# Side-chain chemistry at a minibinder interface with a Plasmodium N-terminal acetyltransferase

This site on a putative N-terminal acetyltransferase from Plasmodium posed a mixed chemical problem. Tyrosines, histidines and aliphatic side chains lay beside lysines and an arginine, so a binder had to cover nonpolar surface while accommodating charged and hydrogen-bonding groups. The structures and binding effects described here, however plausible, were computed rather than measured.

Target sequence: MASYQYLSYVDLYKINNINLDPFTEVFNDKFYLRYIYKWPHMNIVTKEMDDHISGYIIGKEEGLGSNYHGHVTALSIEEDSRRTGRGIDLMNEFEKISKAIHVANFVDLFVRITNEPAINMYQKLGYIVNEEIVNYYCGNESALDMRKYLNMGASACVK

Starting minibinder, 88 residues: MSEELRRQERAFERFNAEIMQNILDAIEDGEMTPEDLEEEIEDSRRELENPNLSDYIRWLIENRLELFERTRRRRRRRRGRRGGGDDQ

Predicted complex (target, then binder):
């Protein structure tokens, strides 16, 4: 059974193990450090019983007025823990925090248009496509901007 | 209700202390250059202008800003003392 914890500075080295490939795919420590202290509620890890980190969500809040929202910057689950519900659980926690602590209007994210499993998961979680962003990723690959409105009076959310 | 409120306040204070410790650890490790520190001070002040901030989030940012400003002051004092201990 995994537990959910806020990402801390002393644990930064532990998220490198989530990437199965060499360190060339790991963000530098300054990136994670800024997220840890600027948006300390928005960075959550899944910790397994043996204390290794099996997944993480990294994010921030941004915007003003009706555009004040939570933004998922990265969601990553180690290969051996995929399809165990860790990604769904992390998204659910991020949404709860965005609503309860930040009083955000919606949560958004960018996802490669070719990443059908992730898109399907986000749609099942109630995210809708807001916009296609052409050539957002390296190699001219487009992204989808997907959103889930957090307030029941908002036009996009049904619960 | 009174006990639940006090439990919540203690949780807020613990979390703020954890955030402060994360910053202090990074400073000790050399991860906060003078340029980084100035950027964080400016960003924190800009963040505080956001009317959407809850009281709790505003309080967290204020604590972070105070820590950055205190750090800048300490670094300036150490550099300023090279000239022979001005008591200004």
């Amino acid at each position: 059974m995994a537990s959910y914890q806020y990402l801390s500075y002393v644990d930064l080295y532990k998220i490198n193990n989530i990437n199965l490939d060499p360190f060339t795919e790991v963000f530098n420590d300054k990136f994670y450090l800024r997220y840890i202290y600027k948006w300390p509620h928005m960075n959550i890890v899944t910790k397994e019983m043996d204390d290794h980190i099996s997944g993480y969500i990294i994010g921030k809040e941004e915007g003003l007025g009706s555009n004040y929202h939570g933004h998922v910057t990265a969601l990553s689950i180690e290969e051996d823990s995929r399809r165990t519900g860790r990604g769904i659980d992390l998204m659910n926690e991020f949404e709860k925090i965005s609503k309860a602590i930040h009083v955000a209007n919606f949560v958004d994210l960018f996802v490669r248009i070719t990443n059908e499993p992730a898109i399907n998961m986000y749609q099942k979680l109630g995210y809708i496509v807001n916009e296609e962003i052409v050539n957002y990723y390296c190699g001219n690959e487009s992204a989808l901007d997907m959103r889930k409105y957090l307030n029941m009076g908002a036009s996009a959310c049904v619960k | 209700m009174s006990e639940e409120l006090r439990r919540q306040e203690r949780a807020f204070e613990r979390f703020n202390a954890e955030i402060m410790q994360n910053i202090l650890d990074a400073i000790e490790d050399g991860e906060m250059t003078p340029e980084d520190l100035e950027e964080e001070i400016e960003d924190s002040r800009r963040e505080l202008e956001n009317p959407n901030l809850s009281d709790y989030i505003r309080w967290l940012i204020e604590n972070r800003l105070e820590l950055f400003e205190r750090t800048r002051r300490r670094r300036r004092r150490r550099r300023g003392r090279r000239g022979g201990g001005d008591d200004q």

In the starting model, binder helix 1 lay across target Y6, Y9, L33, I36, Y37, P40 and H41. Helix 2 presented acidic side chains to target K30, R34 and K38. The following loop met target G63 to G65 and Y68, and helix 3 reached target Y37, K38, H41, I101 and H102. Each mutant was built on, and compared with, the best design up to that point, called the working design.

## The patch around target P40 and H41

The mutation I19->V, in binder helix 1, improved predicted binding. Isoleucine had rested against target Y37 and P40, whereas valine, one carbon smaller, met only P40. Farther along the binder, N22 gained contact with target S8, A26 with target Y37 and E31 with target Y9, although binder E40 lost its hydrogen bond and packing with target Y37 and its salt bridge to target K38. The smaller side chain may have let helix 1 settle more favorably. V19 was carried forward.

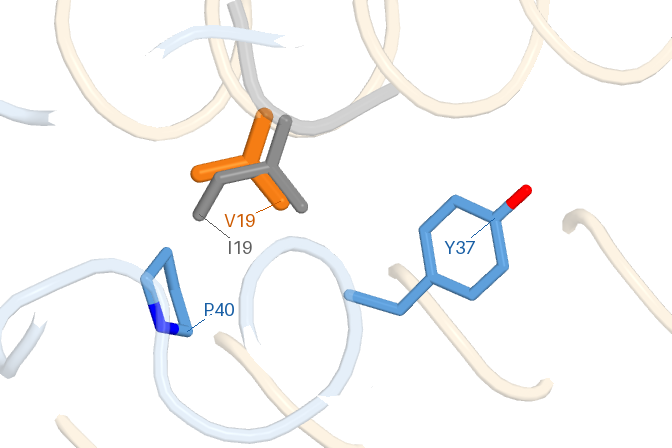
I19->V beside target Y37 and P40, with the old side chain in gray, the new one in orange and target residues in blue. The close-ups each come from a single predicted structure, whose polar contacts are dashed; the discussion ignores those that don't recur across predictions.

With Y56->F, in helix 3, predicted binding was much weaker. The tyrosine had hydrogen-bonded to target H41 and lain against both H41 and I101, but phenylalanine only grazed I101. Because the two side chains differ by just a hydroxyl, that hydrogen bond probably also held the ring in place. The working design kept Y56.

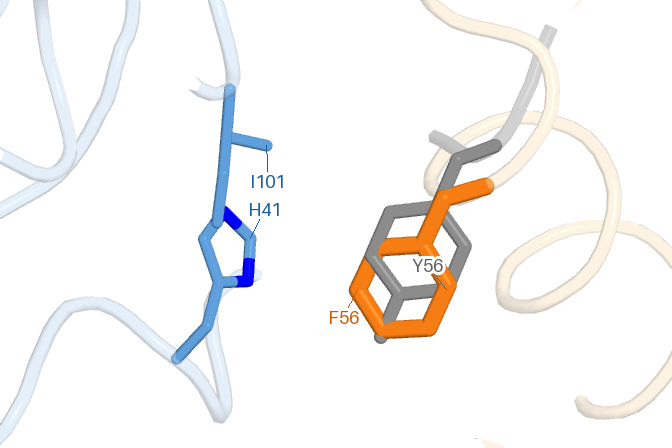
Y56->F with target H41 and I101.

The helix 1 mutant F15->M/N22->A scored above the working design. Methionine covered target Y6, P40 and H41, as phenylalanine had. Alanine gave up the asparagine's hydrogen bond to the backbone of target Y9 and its packing on S8, Y9 and I36, and merely brushed target Y9, L33 and I36. Binder V19 and E40 now engaged target Y37, while binder A26 and D29 lost some packing. A flexible side chain at 15 or a smaller one at 22 may have eased the fit, but their effects were not separated. Both mutations were retained.

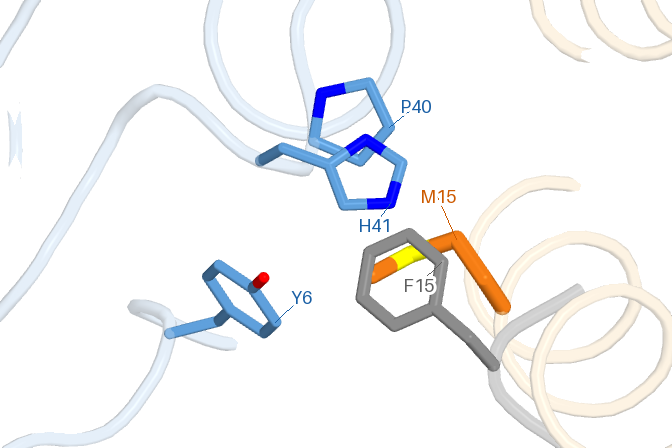
F15->M with target Y6, P40 and H41.

For M15->F/G85->D, the modelled interface deteriorated sharply. The restored phenylalanine met the same target residues as methionine, Y6, P40 and H41, and position 85, near the binder's C terminus, had no persistent target contact before or after. The contacts therefore did not explain the loss. The rigid ring may have fitted less well, although an indirect effect of the aspartate could not be excluded. Neither mutation was kept.

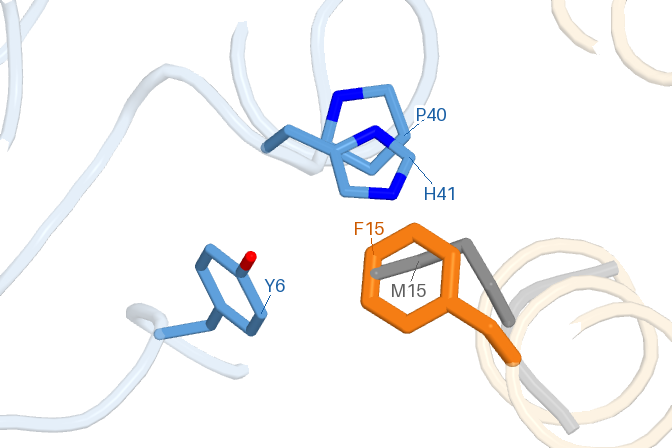
M15->F with target Y6, P40 and H41.

## Binder helix 1 and the turn into helix 2

The A22->V mutant was expected to be a far weaker binder. Alanine had sat at the edge of contact with target Y9, L33 and I36, and with valine the binder could no longer be placed reliably. Since asparagine had been accommodated here earlier, size alone was an unlikely cause. Valine branches next to the backbone, which may have crowded the target or strained the helix. A22 stayed.

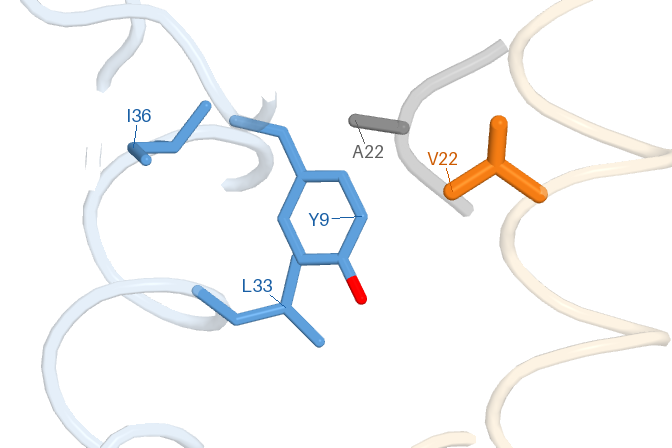
A22->V laid onto the earlier design's pose, with target Y9, L33 and I36.

After I23->E/D43->E, predicted binding was greatly reduced. Binder I23 in helix 1 had packed against target Y37, and D43 in helix 2 had formed a salt bridge with target R34. The mutant gave no dependable pose from which to read new contacts. Replacing a nonpolar partner of the tyrosine ring with a carboxylate seemed more disruptive than lengthening an acid, but neither change was tested alone. The pair was discarded.

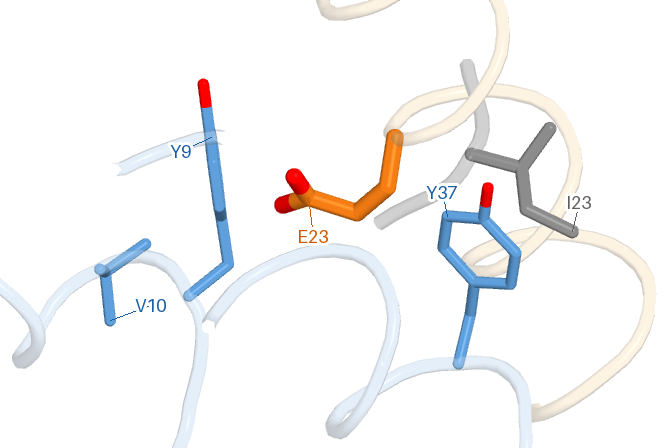
I23->E superimposed on the earlier design's pose, with target Y9, V10 and Y37.

Q8->R, early in helix 1, left predicted binding essentially unchanged. Neither glutamine nor arginine made lasting contact with the target, so the added positive charge presumably stayed in solvent. The working design retained Q8.

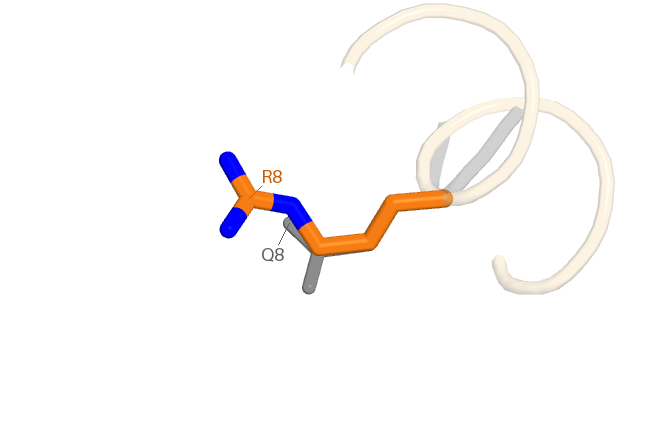
Q8->R, with no target residue close enough to be drawn.

The M32->E/E39->D mutant scored far below the working design. In the binder loop after helix 1, M32 had lain against target Y37, whereas glutamate paired with target K30. In helix 2, E39 had only just reached target R34, and aspartate held no contact. The whole binder shifted: its M15 left target Y6, P40 and H41, its L5 met target Q5 and Y6, and its S2 made a backbone hydrogen bond to target E93. The new interactions apparently did not compensate for the displaced packing, though either mutation could have caused the move. Both were dropped.

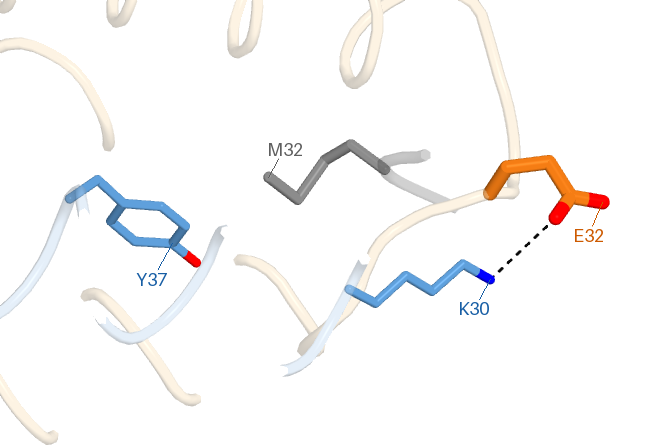
M32->E with target K30 and Y37.

## The face formed by target Y9, L33 and Y37

With D25->F, in helix 1, predicted binding was stronger. Aspartate had contacted only target Y9, while phenylalanine spanned Y9 and L33. Binder Q21 and A22 also gained packing on target Y9, and A26 on target Y37, although binder D29 lost its hydrogen bond to target Y9 and binder M32 left target Y37. A hydrophobic side chain probably suited this tyrosine and leucine surface better than a carboxylate, which is costly to shield from water. F25 joined the working design.

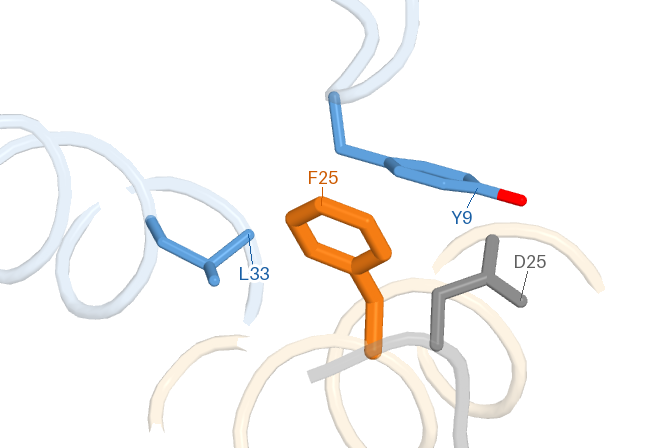
D25->F with target Y9 and L33.

For V19->F/D43->A, predicted binding was much reduced. Phenylalanine met target Y37 and P40, as valine had, while alanine lost the salt bridge to target R34 and only skimmed target K38. Crowding at 19 would agree with the earlier advantage of valine over isoleucine, but the lost charge pair could also have contributed. The mutant was set aside.

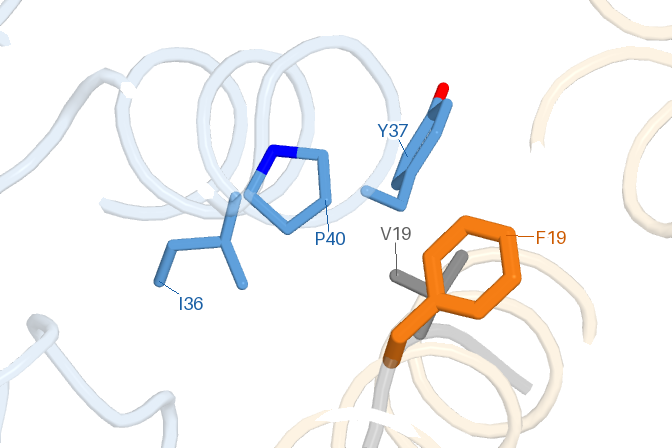
V19->F with target I36, Y37 and P40.

The V19->L/A22->D mutant was expected to be a much weaker binder. V19 had fitted against target Y37 and P40, and A22 against target Y9, but the altered binder had no well-defined position on the target. Both mutations added bulk to the same helical face, and aspartate also brought charge to a largely nonpolar surface. Either could have prevented close approach, and neither was adopted.

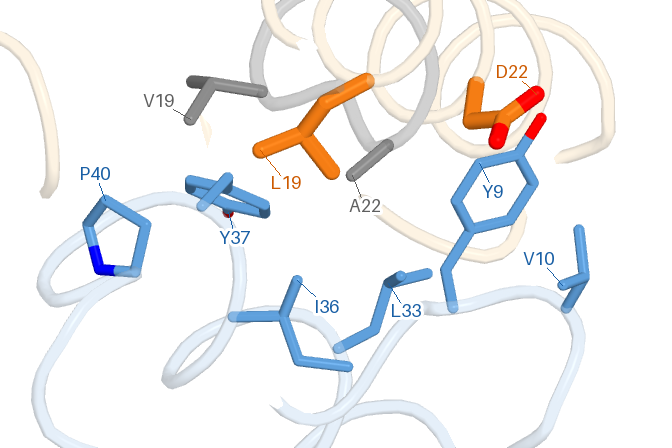
V19->L/A22->D laid onto the earlier design's pose, with target Y9, V10, L33, I36, Y37 and P40.

With A26->P, the modelled interface deteriorated severely. Alanine had nestled against target L33 and Y37, and no trustworthy binding arrangement emerged for proline. Proline lacks the backbone amide hydrogen needed for helical hydrogen bonding, so it probably distorted this part of helix 1. A26 was retained.

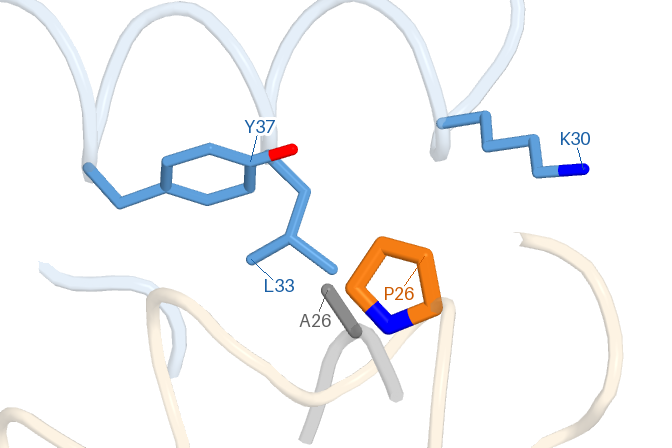
A26->P superimposed on the earlier design's pose, with target K30, L33 and Y37.

## The target's G65 loop, I101 patch and basic rim

N52->S, in the binder loop before helix 3, made no appreciable difference to predicted binding. Like asparagine, serine hydrogen-bonded to the backbone of target G65 and lay against target Y68. Either small polar side chain appeared able to fill this role, and N52 remained in place.

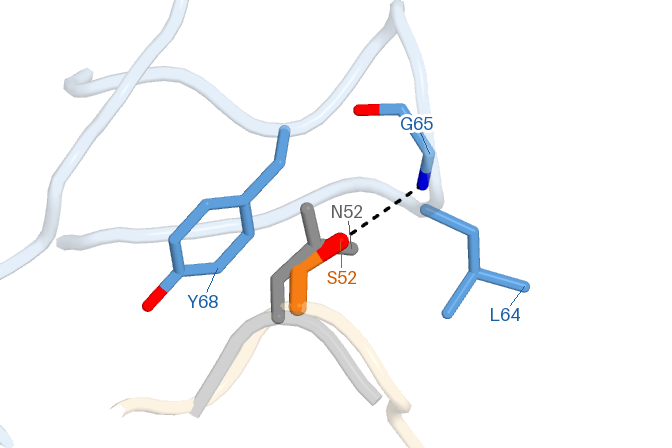
N52->S with target L64, G65 and Y68.

The F25->L/I57->L mutant scored about level with the working design. L25 still covered target Y9 and L33, and L57 in helix 3 still met target I101 and H102. Binder E18 gained packing on target S8, binder A22 moved from target Y9 to I36, and binder N50 lost its contacts with target G63 and L64. The result suggested that position 25 needed hydrophobic bulk more than an aromatic ring, although opposing effects might have cancelled. Neither mutation was carried forward.

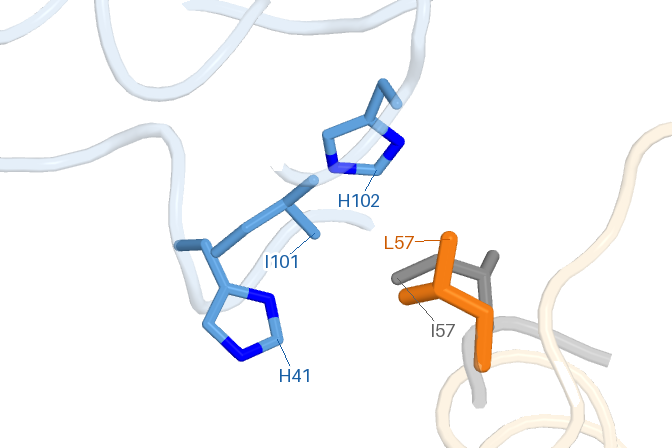
I57->L with target H41, I101 and H102.

After D43->Y, in helix 2, predicted binding was about the same. The salt bridge to target R34 gave way to packing against target K38 and W39. Binder E47 lost its salt bridge to target K38, but binder R64 also no longer held its positive charge close to that lysine. These gains and losses may have balanced, so an acid at 43 did not appear essential. The working design kept D43.

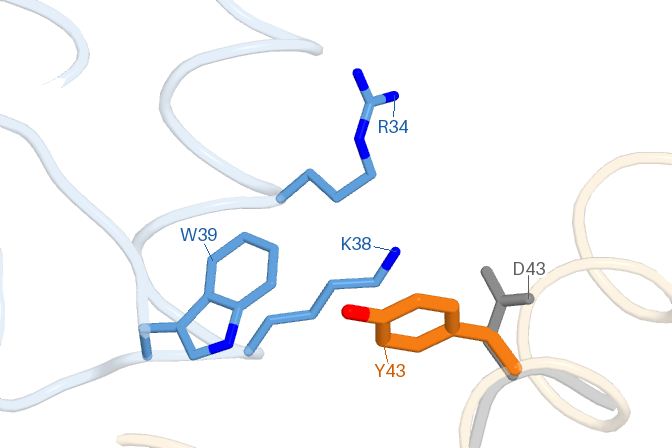
D43->Y with target R34, K38 and W39.

## The target segment from Y6 to Y9

With M15->I, the modelled interface neither improved nor deteriorated noticeably. Isoleucine preserved the methionine's packing on target Y6, P40 and H41. This patch thus seemed to accept a medium-sized nonpolar side chain whether or not it was branched. M15 stayed.

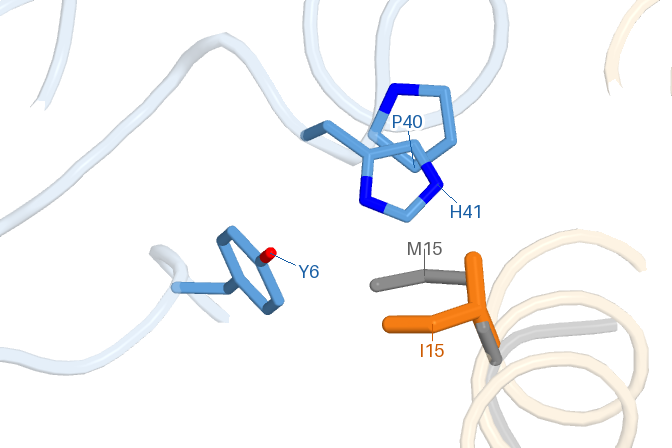
M15->I with target Y6, P40 and H41.

The helix 1 mutant E18->F was expected to bind about as well as the working design. Glutamate had hydrogen-bonded to target S8 and rested on Y9, whereas phenylalanine lay against target S8, I36 and P40. The new nonpolar contact may simply have repaid the lost hydrogen bond. The mutation was not adopted.

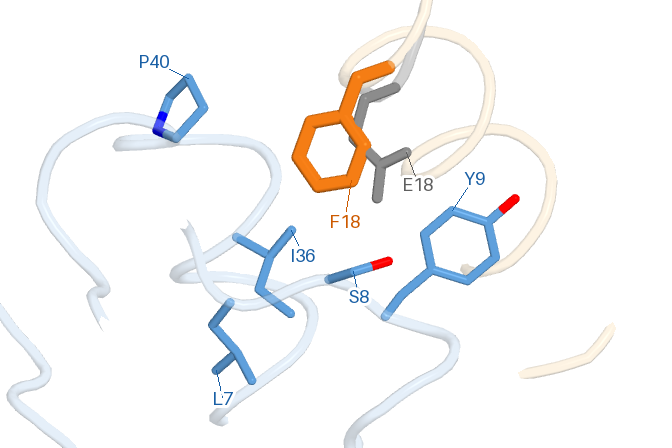
E18->F with target L7, S8, Y9, I36 and P40.

For Q21->A, also in helix 1, predicted binding was effectively unchanged. Alanine maintained the glutamine's contact with target Y9, which suggested that the amide contributed little. Q21 was kept.

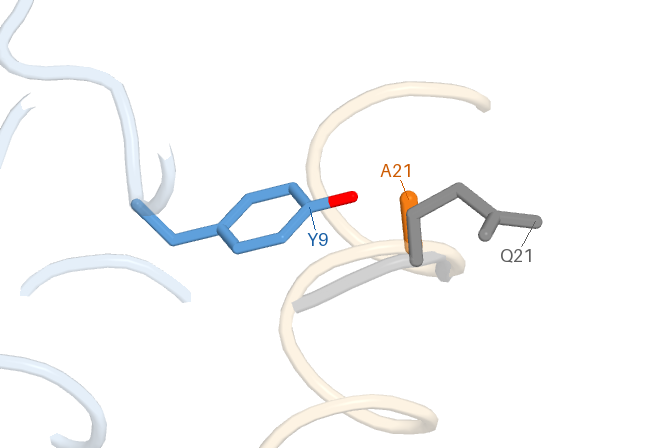
Q21->A with target Y9.

## The interface as a whole

The best design overall carried F15->M/I19->V/N22->A/D25->F, all in helix 1. It was expected to be a far stronger binder than the starting design, and its interface was modelled with confidence.

Final sequence: MSEELRRQERAFERMNAEVMQAILFAIEDGEMTPEDLEEEIEDSRRELENPNLSDYIRWLIENRLELFERTRRRRRRRRGRRGGGDDQ

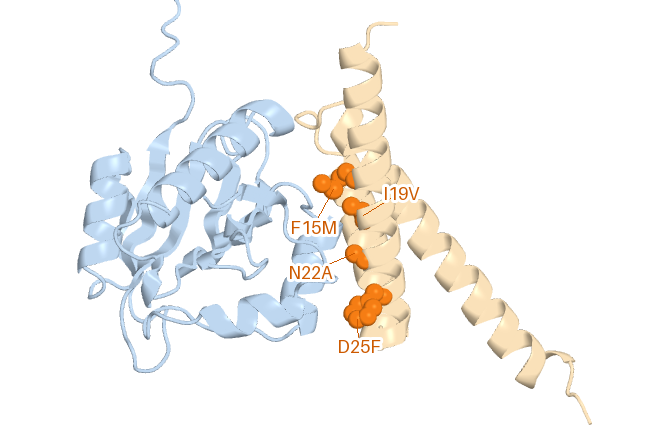
The final complex, with the target in pale blue, the binder in pale orange and side chains that differ from the start as orange spheres.

The predictions favored a nonpolar face on helix 1, with side-chain size matched to each position. That meant methionine or isoleucine at 15 against target Y6, P40 and H41, a compact valine at 19 against target Y37 and P40, and isoleucine at 23 against target Y37. Alanine suited binder positions 22 and 26, while position 25 benefited from a large hydrophobic residue over target Y9 and L33, either phenylalanine or probably leucine.

Among polar contacts, the clearest preference was for tyrosine at binder position 56, hydrogen-bonded to target H41. Either asparagine or serine at 52 served the backbone of target G65. The best model also paired binder D36, E40, D43 and E47 with the basic rim of target K30, R34 and K38, although only D43 among these acids was varied, and tyrosine could replace it. Binder I57 covered target I101 and H102, where leucine also appeared acceptable, and binder positions 8, 18 and 21 tolerated the substitutions tried.

The predictions argued against removing the hydroxyl at binder position 56, placing valine at 22 or putting proline at 26. Less certainly, because these changes came in pairs, they also disfavored phenylalanine at 15, bulkier residues at 19, and acids in place of the nonpolar side chains at 22, 23 and 32.